# Replacements in a nanobody against a bacterial nucleotidyltransferase domain protein

The target was a bacterial polymerase beta nucleotidyltransferase domain-containing protein.

Target sequence: MGINSVYDGGKEENYNMNIMPVSELIDKVEEICKANGVKRLDLFGSFATGTATDTSDIDFVVYGCEDILELEEALEEIPTLRKIDIFDYENIHNEFLLEDIKKYGKQIY

Starting nanobody, numbered sequentially along the chain: QVQLVESGGALVQPGGSLRLSCAASGFISSKAILRWYRQAPGKEREWVAGMTVSRGYISYEDSVKGRFTISRDDARNTVYLQMNSLKPEDTAVYYCNVRQGRNYWGQGTQVTVSS

Folding the sequences together gives this model.
Amino acid sequence: MGINSVYDGGKEENYNMNIMPVSELIDKVEEICKANGVKRLDLFGSFATGTATDTSDIDFVVYGCEDILELEEALEEIPTLRKIDIFDYENIHNEFLLEDIKKYGKQIY
Amino acid sequence: QVQLVESGGALVQPGGSLRLSCAASGFISSKAILRWYRQAPGKEREWVAGMTVSRGYISYEDSVKGRFTISRDDARNTVYLQMNSLKPEDTAVYYCNVRQGRNYWGQGTQVTVSS
């Protein structure tokens, strides 16, 4: 279980991780990225194109991330069951993915 | 407190394989980050591979991607680095690192790739 403290049915786990509003999730991701020195954050994938469903992963592109493992560990603390996928821009070597990020990414900051 | 002991370093021919082990004694937090580093003589220590304990996110330095695999055996409290298709430039002392509040380091194990 990669999220901080989770289970439904228990006392303090009456909170459904998948019902966290996406705007709140994005705010939490933004806060953590800024605290970890990420210079720019884009929303990518189905949430950026408006095709996301209730079960879609949420994709972000991070720019200027000095330590992806520290960032990933920090993001694992967000209390959500939704999978958060991080694309580390400076380590992407696939030119088609880079073009797609430029074309379809939606800059958050 | 955690103590780390690396093993498995050896002399091997180019194209060969080795598996390094890092045995941990003591507690490893679910929030820990596990890493392998290496240091060639006269060079700075460089990161090689790492993983998060909680969700098992894994990342590699570009020059080892596709050749090296980091993994972990919880029952043995041991971190591994499987190294395939070894090259002379992989010659280094390899260090295990656990980050949980502070950094814990092993003493290193020597890998030499030479024909």
């Amino acid at each position: 279980m990669g999220i901080n403290s989770v289970y439904d049915g228990g006392k303090e786990e009456n909170y459904n991780m998948n019902i966290m509003p996406v705007s709140e999730l994005i705010d939490k991701v933004e806060e953590i990225c800024k605290a970890n020195g990420v210079k720019r954050l884009d929303l990518f994938g189905s949430f950026a194109t408006g095709t996301a469903t209730d079960t879609s992963d949420i994709d972000f592109v991070v720019y200027g991330c000095e330590d992806i493992l520290e960032l990933e560990e920090a993001l694992e603390e967000i209390p959500t069951l939704r999978k958060i996928d991080i694309f580390d821009y400076e380590n992407i070597h696939n030119e088609f993915l880079l073009e797609d990020i430029k074309k379809y990414g939606k800059q958050i900051y | 407190q955690v103590q780390l002991v690396e093993s498995g370093g050896a002399l091997v021919q180019p194209g060969g394989s080795l598996r390094l082990s890092c045995a941990a004694s003591g507690f490893i937090s679910s929030k820990a980050i596990l890493r392998w580093y290496r240091q060639a003589p006269g060079k700075e220590r460089e990161w090689v591979a790492g993983m998060t304990v909680s969700r098992g996110y894994i990342s590699y330095e570009d020059s080892v991607k596709g050749r090296f695999t980091i993994s972990r055996d919880d029952a043995r409290n041991t971190v591994y680095l499987q190294m395939n298709s070894l090259k002379p430039e992989d010659t280094a002392v390899y260090y295990c690192n656990v980050r949980q509040g502070r950094n814990y380091w092993g003493q290193g194990t020597q890998v030499t790739v030479s024909s």

All structures, and all gains, losses or ties in binding, were computed rather than measured.

## CDR1, CDR2 and CDR3 along the target's acidic helix

The first variant, I33V/T52V, gave a large predicted loss against the starting design, which remained the running best. In the binder's CDR1, Ile33 had rested against target Leu69, Glu70 and Glu73. In CDR2, Thr52 had touched target Glu73 and Glu76, hydrogen-bonding to the latter. The variant could not be placed reliably on the target. Valine is a carbon shorter than isoleucine and lacks threonine's hydroxyl, so looser packing, a missing hydrogen bond or both may have been responsible.

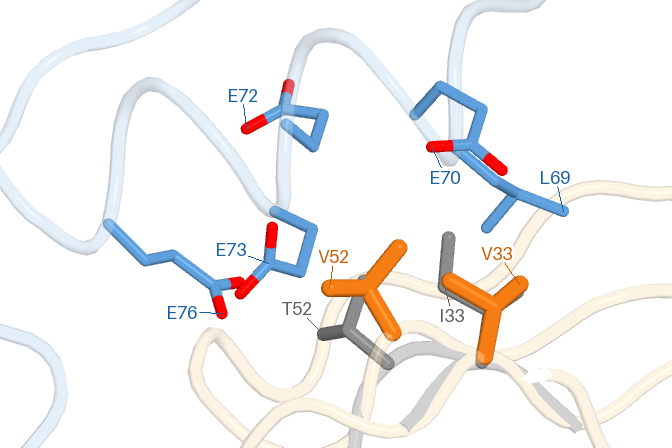
I33V/T52V laid onto the earlier pose near target Leu69, Glu70, Glu73 and Glu76, with old side chains gray, new ones orange and target residues blue. The close-ups each come from a single predicted structure, whose polar contacts are dashed; the discussion ignores those that don't recur across predictions.

With Y57I, predicted affinity decreased, and the replacement was dropped. The CDR2 tyrosine had spanned target Ile68, Leu69 and Glu72, whereas isoleucine reached only Glu72. Binder Arg35 and framework Trp47 also lost their packing against target Leu69, as did binder Thr52 against target Glu73. A new salt bridge from binder Arg55 to target Glu76 did not make up the difference. The broad ring probably covered this hydrophobic patch in a way that a shorter, branched side chain could not.

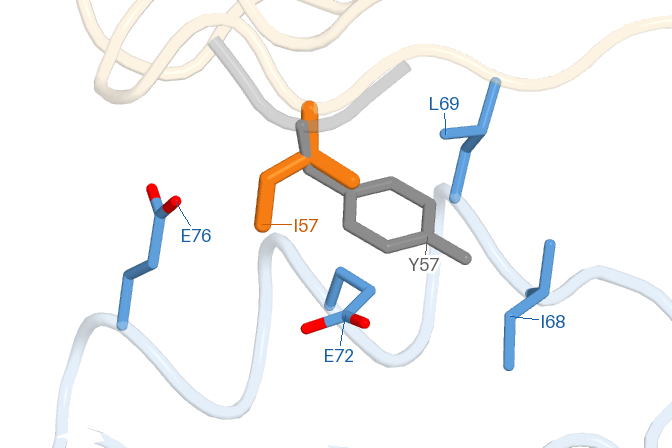
Y57I beside target Ile68, Leu69, Glu72 and Glu76.

K31R/T52Y was predicted to be very harmful and was set aside. Lys31 in CDR1 had formed a salt bridge with target Glu77, and binder Thr52 had its hydrogen bond to target Glu76, but no dependable arrangement emerged for the variant. Since arginine keeps the positive charge, crowding by the bulky tyrosine seemed the likelier cause, although neither replacement was tested alone.

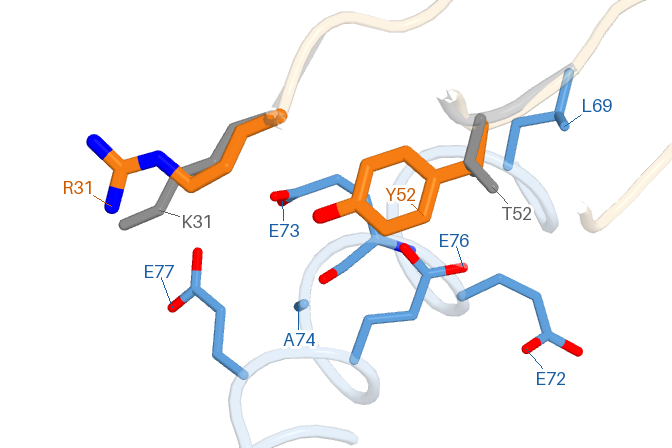
K31R/T52Y superimposed on the earlier pose, with target Glu72, Glu73, Glu76 and Glu77.

The modelled interaction became much weaker with S59D/R99P, leaving the running best unchanged. Ser59 in CDR2 had lain against target Leu69, and Arg99 in CDR3 had paired with target Glu70. The variant's placement was too uncertain to give new contacts. Aspartate would put a negative charge beside a leucine on an already acidic surface, while proline would remove a salt bridge and constrain the loop. Either could have caused the loss.

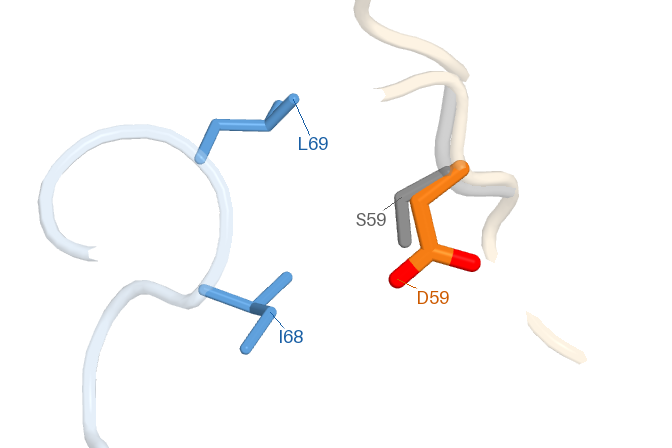
S59D laid onto the earlier pose beside target Ile68 and Leu69.

T52E/S54N, both in CDR2, brought a large predicted loss and was discarded. Binder Thr52 had donated a hydrogen bond to target Glu76, which binder Ser54 only grazed. No convincing complex was obtained afterwards. Repulsion between the new glutamate and target Glu73 and Glu76 was a plausible reason, though the asparagine's share was unknown.

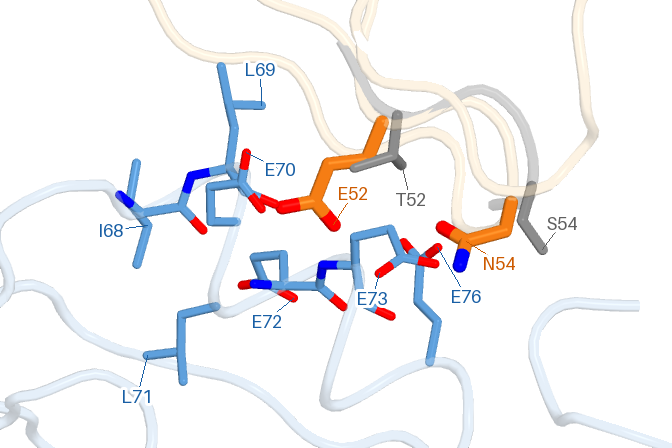
T52E/S54N overlaid on the earlier pose, with target residues including Glu72, Glu73 and Glu76.

## Around target Ile68 and Leu69

Y57F was predicted to be helpful and became the running best. The CDR2 phenylalanine met target Ile68, Leu69 and Glu72 just as tyrosine had, so the contacts did not explain the gain. Perhaps the hydroxyl had been costly to withdraw from water and offered little in return. Together with Y57I, this suggested that the ring was the useful part of the side chain.

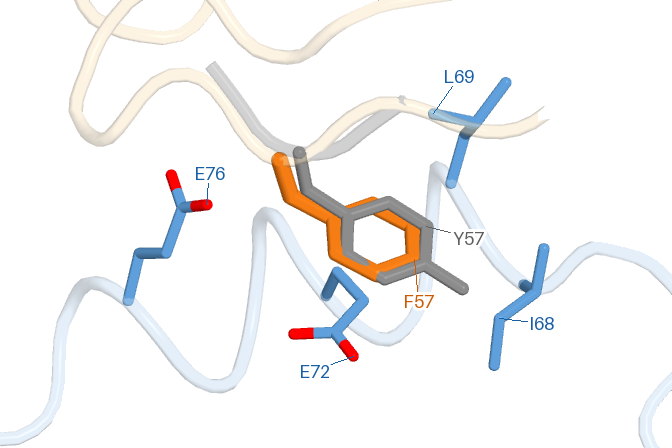
Y57F next to target Ile68, Leu69, Glu72 and Glu76.

Adding R35L/G56D decreased predicted affinity sharply, so only Y57F was carried on. In the running best, Arg35 in CDR1 had made a salt bridge with target Asp67 and leaned on Leu69, while Gly56 in CDR2 had brushed target Glu76. The variant had no trustworthy binding geometry. Leucine cannot form that salt bridge, and aspartate would bring like charges together while reducing the loop's flexibility. Both made the binder less positive, which probably suited this acidic site poorly.

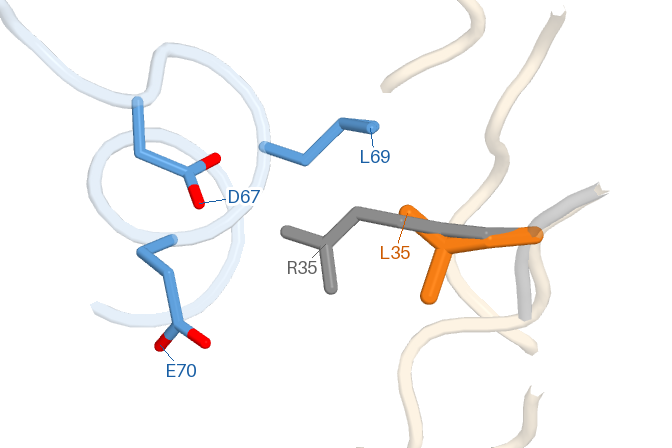
R35L placed on the earlier pose near target Asp67, Leu69 and Glu70.

## Around target Glu76 and Glu77

S54R/R102V produced a predicted gain, and both replacements joined the running best. Where Ser54 in CDR2 had hardly reached target Glu76, arginine packed against it. Position 102 in CDR3 had no lasting contact with the target as either arginine or valine. A long, positive side chain beside the glutamates was the more apparent explanation, but the pair did not isolate it.

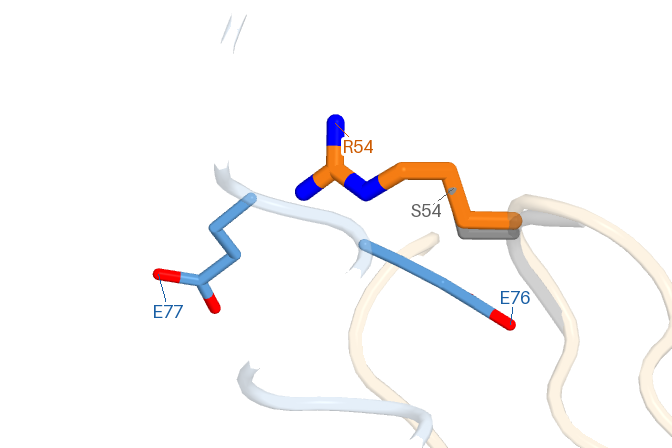
S54R alongside target Glu76 and Glu77.

K31G/N103H strengthened the modelled interaction and became the new running best. Binder Lys31 gave up its salt bridge to target Glu77, and the glycine only skimmed Glu73 and Glu77. Binder Arg54, however, now formed a salt bridge with that same Glu77. Position 103 in CDR3 made no consistent contact before or after. Removing the lysine may have freed the glutamate for the arginine, although an indirect contribution from histidine could not be excluded.

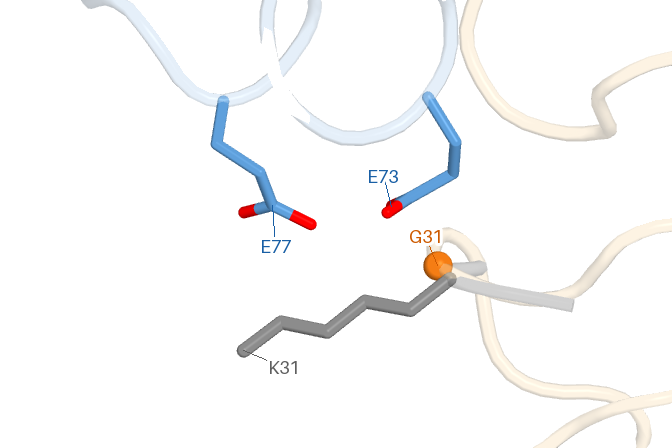
K31G opposite target Glu73 and Glu77.

For G31Q/G50P the predicted loss was large, and both glycines were retained. Gly31 in CDR1 had been only marginally in touch with target Glu73 and Glu77, as had Gly50 in CDR2 with target Leu69. The variant's position on the target was unresolved, and such light contacts explained little. Proline restricts the backbone and removes an amide hydrogen, so it may have distorted the start of CDR2, but glutamine could also have contributed.

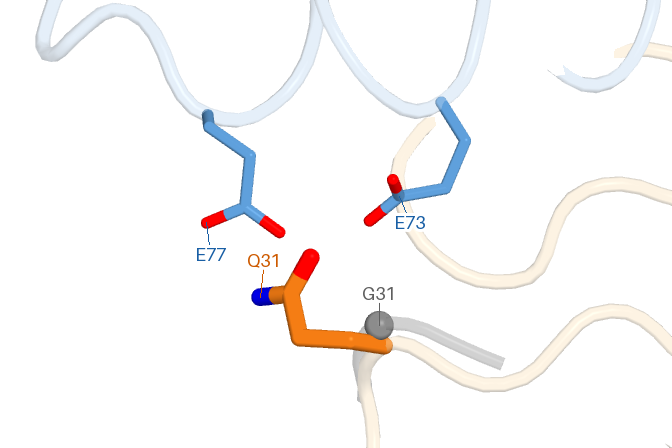
G31Q mapped onto the earlier pose near target Glu73 and Glu77.

## The middle of the helix face and its flanks

I33H on its own was predicted to be severely harmful and was not kept. The CDR1 isoleucine had fitted against target Leu69, Glu70 and Glu73, and with histidine the binder could not be positioned with any certainty. Despite the surrounding charges, this spot appeared to favor an aliphatic side chain, which can lie against leucine and the carbon stems of glutamates more comfortably than a flat, polar ring.

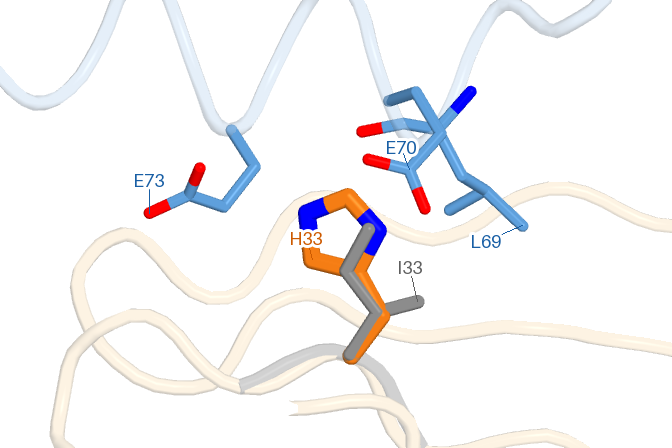
I33H superimposed on the earlier pose among target Leu69, Glu70 and Glu73.

R54S/F57Y, which restored two starting residues in CDR2, made the modelled interaction much weaker and was rejected. Binder Arg54 had packed against target Glu76 and paired with Glu77, whereas serine kept only a faint contact with Glu76. Binder Tyr57 covered target Ile68, Leu69 and Glu72 as phenylalanine had. The lost salt bridge probably mattered, especially with no lysine at binder position 31 to take over, and the earlier Y57F result suggested that tyrosine added to the cost.

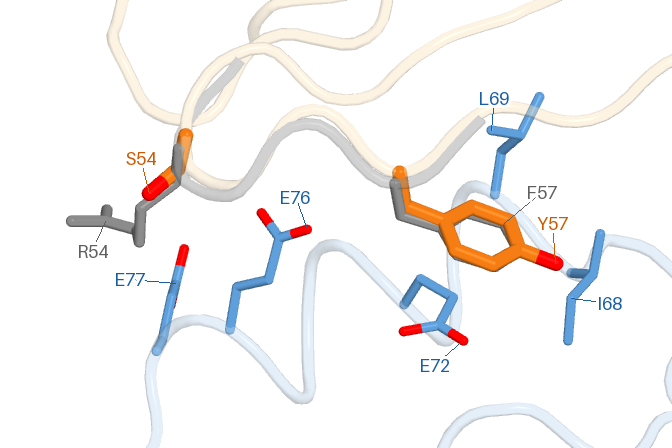
R54S/F57Y with target Ile68, Leu69, Glu72, Glu76 and Glu77.

Predicted affinity fell steeply with T52L/F57W, and the running best stood. In CDR2, Thr52 had been nestled against target Glu72, Glu73 and Glu76, still hydrogen-bonded to Glu76, while Phe57 lay over target Ile68, Leu69 and Glu72. No reliable complex was found for the variant. Both replacements added bulk at closely fitted positions, and leucine also removed the hydroxyl. Tryptophan was not tried alone, so tolerance for a larger ring remained an open question.

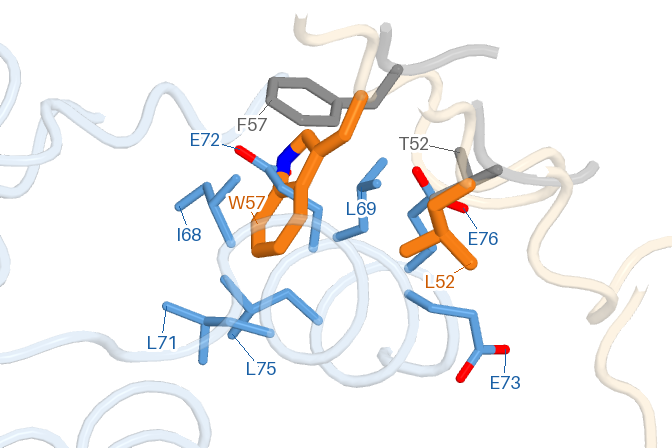
T52L/F57W laid onto the earlier pose by target Ile68, Leu69, Glu72, Glu73 and Glu76.

I33N/R54N led to a large predicted loss and was dropped. Binder Ile33 had supplied packing against target Leu69, Glu70 and Glu73, and binder Arg54 had engaged target Glu76 and Glu77. Where the asparagines would sit could not be established. Asparagine is short, polar and neutral, so it probably replaced neither the hydrophobic surface in CDR1 nor the reach and charge in CDR2.

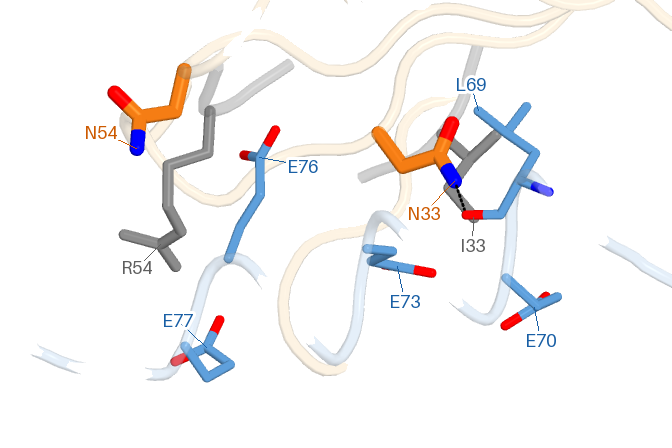
I33N/R54N with target Leu69, Glu70, Glu73, Glu76 and Glu77.

G31K/R54S weakened the modelled interaction and was not carried forward. The restored CDR1 lysine lay against target Glu77, which glycine had scarcely reached, but did not recover its original salt bridge. Meanwhile, serine in CDR2 lost the arginine's salt bridge to target Glu77 and only brushed Glu76. This end of the helix seemed better served by arginine at binder position 54 than by lysine at 31.

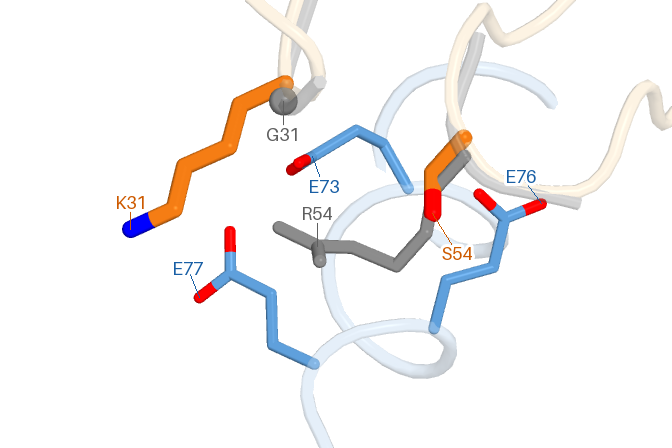
G31K/R54S near target Glu73, Glu76 and Glu77.

S59T/R99K was predicted to be harmless but no clear help, so the running best stayed as it was. Threonine in CDR2 touched target Leu69 as serine had, and lysine in CDR3 preserved arginine's packing and salt bridge with target Glu70. Binder Arg55 gained a hydrogen bond to the backbone of target Ile78, without evident benefit. Both replacements conserved the side chain's character, which probably explained the tolerance here in contrast to S59D/R99P.

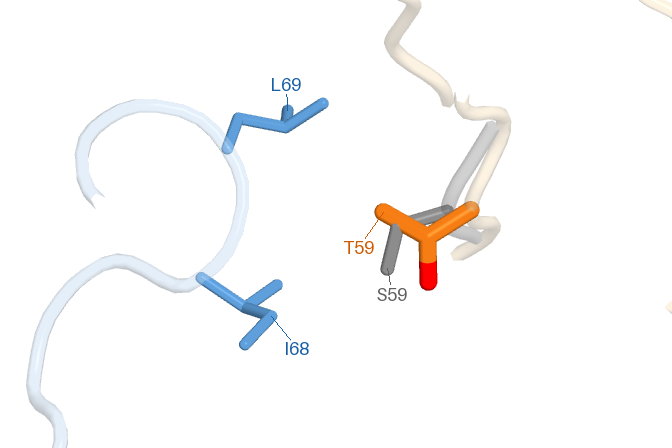
S59T beside target Ile68 and Leu69.

## The whole interface

The overall best design was K31G/S54R/Y57F/R102V/N103H. Its predicted binding was far stronger than that of the starting nanobody, and its interface was modelled with confidence.

Final sequence: QVQLVESGGALVQPGGSLRLSCAASGFISSGAILRWYRQAPGKEREWVAGMTVRRGFISYEDSVKGRFTISRDDARNTVYLQMNSLKPEDTAVYYCNVRQGVHYWGQGTQVTVSS

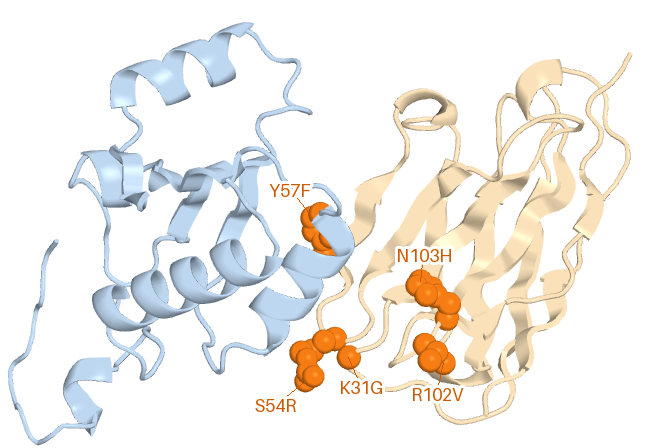
The whole final complex, with the target pale blue, the binder pale orange and the side chains that differ from the start as orange spheres.

The predictions favored a binder that covered the target's Ile68 and Leu69 with nonpolar surface and met the surrounding acids with positive charge. Binder Ile33, Trp47, Phe57 and Ser59 gathered around target Leu69. Single replacements gave the clearest preferences: aliphatic isoleucine over histidine at 33, and phenylalanine over tyrosine over isoleucine at 57. Position 59 accepted either serine or threonine. A small hydrogen-bond donor appeared best at 52, where threonine bonded to target Glu76, although every alternative there came with a second replacement.

Around this center, the favored design paired binder Arg35 with target Asp67 and Glu70, binder Arg99 with target Glu70, and binder Arg54 with target Glu77. Lysine seemed to serve equally at 99, and Arg54 did best alongside Gly31. Binder Arg55 hydrogen-bonded to target Glu76 through its own backbone and also to the backbone of target Thr80, but like Trp47 it was never varied. Binder Val102 and His103 were carried along without a demonstrated role.

The predictions argued against polar residues at binder position 33 and against losing the ring at 57. Less directly, from paired replacements, they also disfavored replacing Thr52, removing the positive charges at 35, 54 or 99, adding acidic residues at 52, 56 or 59, and putting proline at 50 or 99.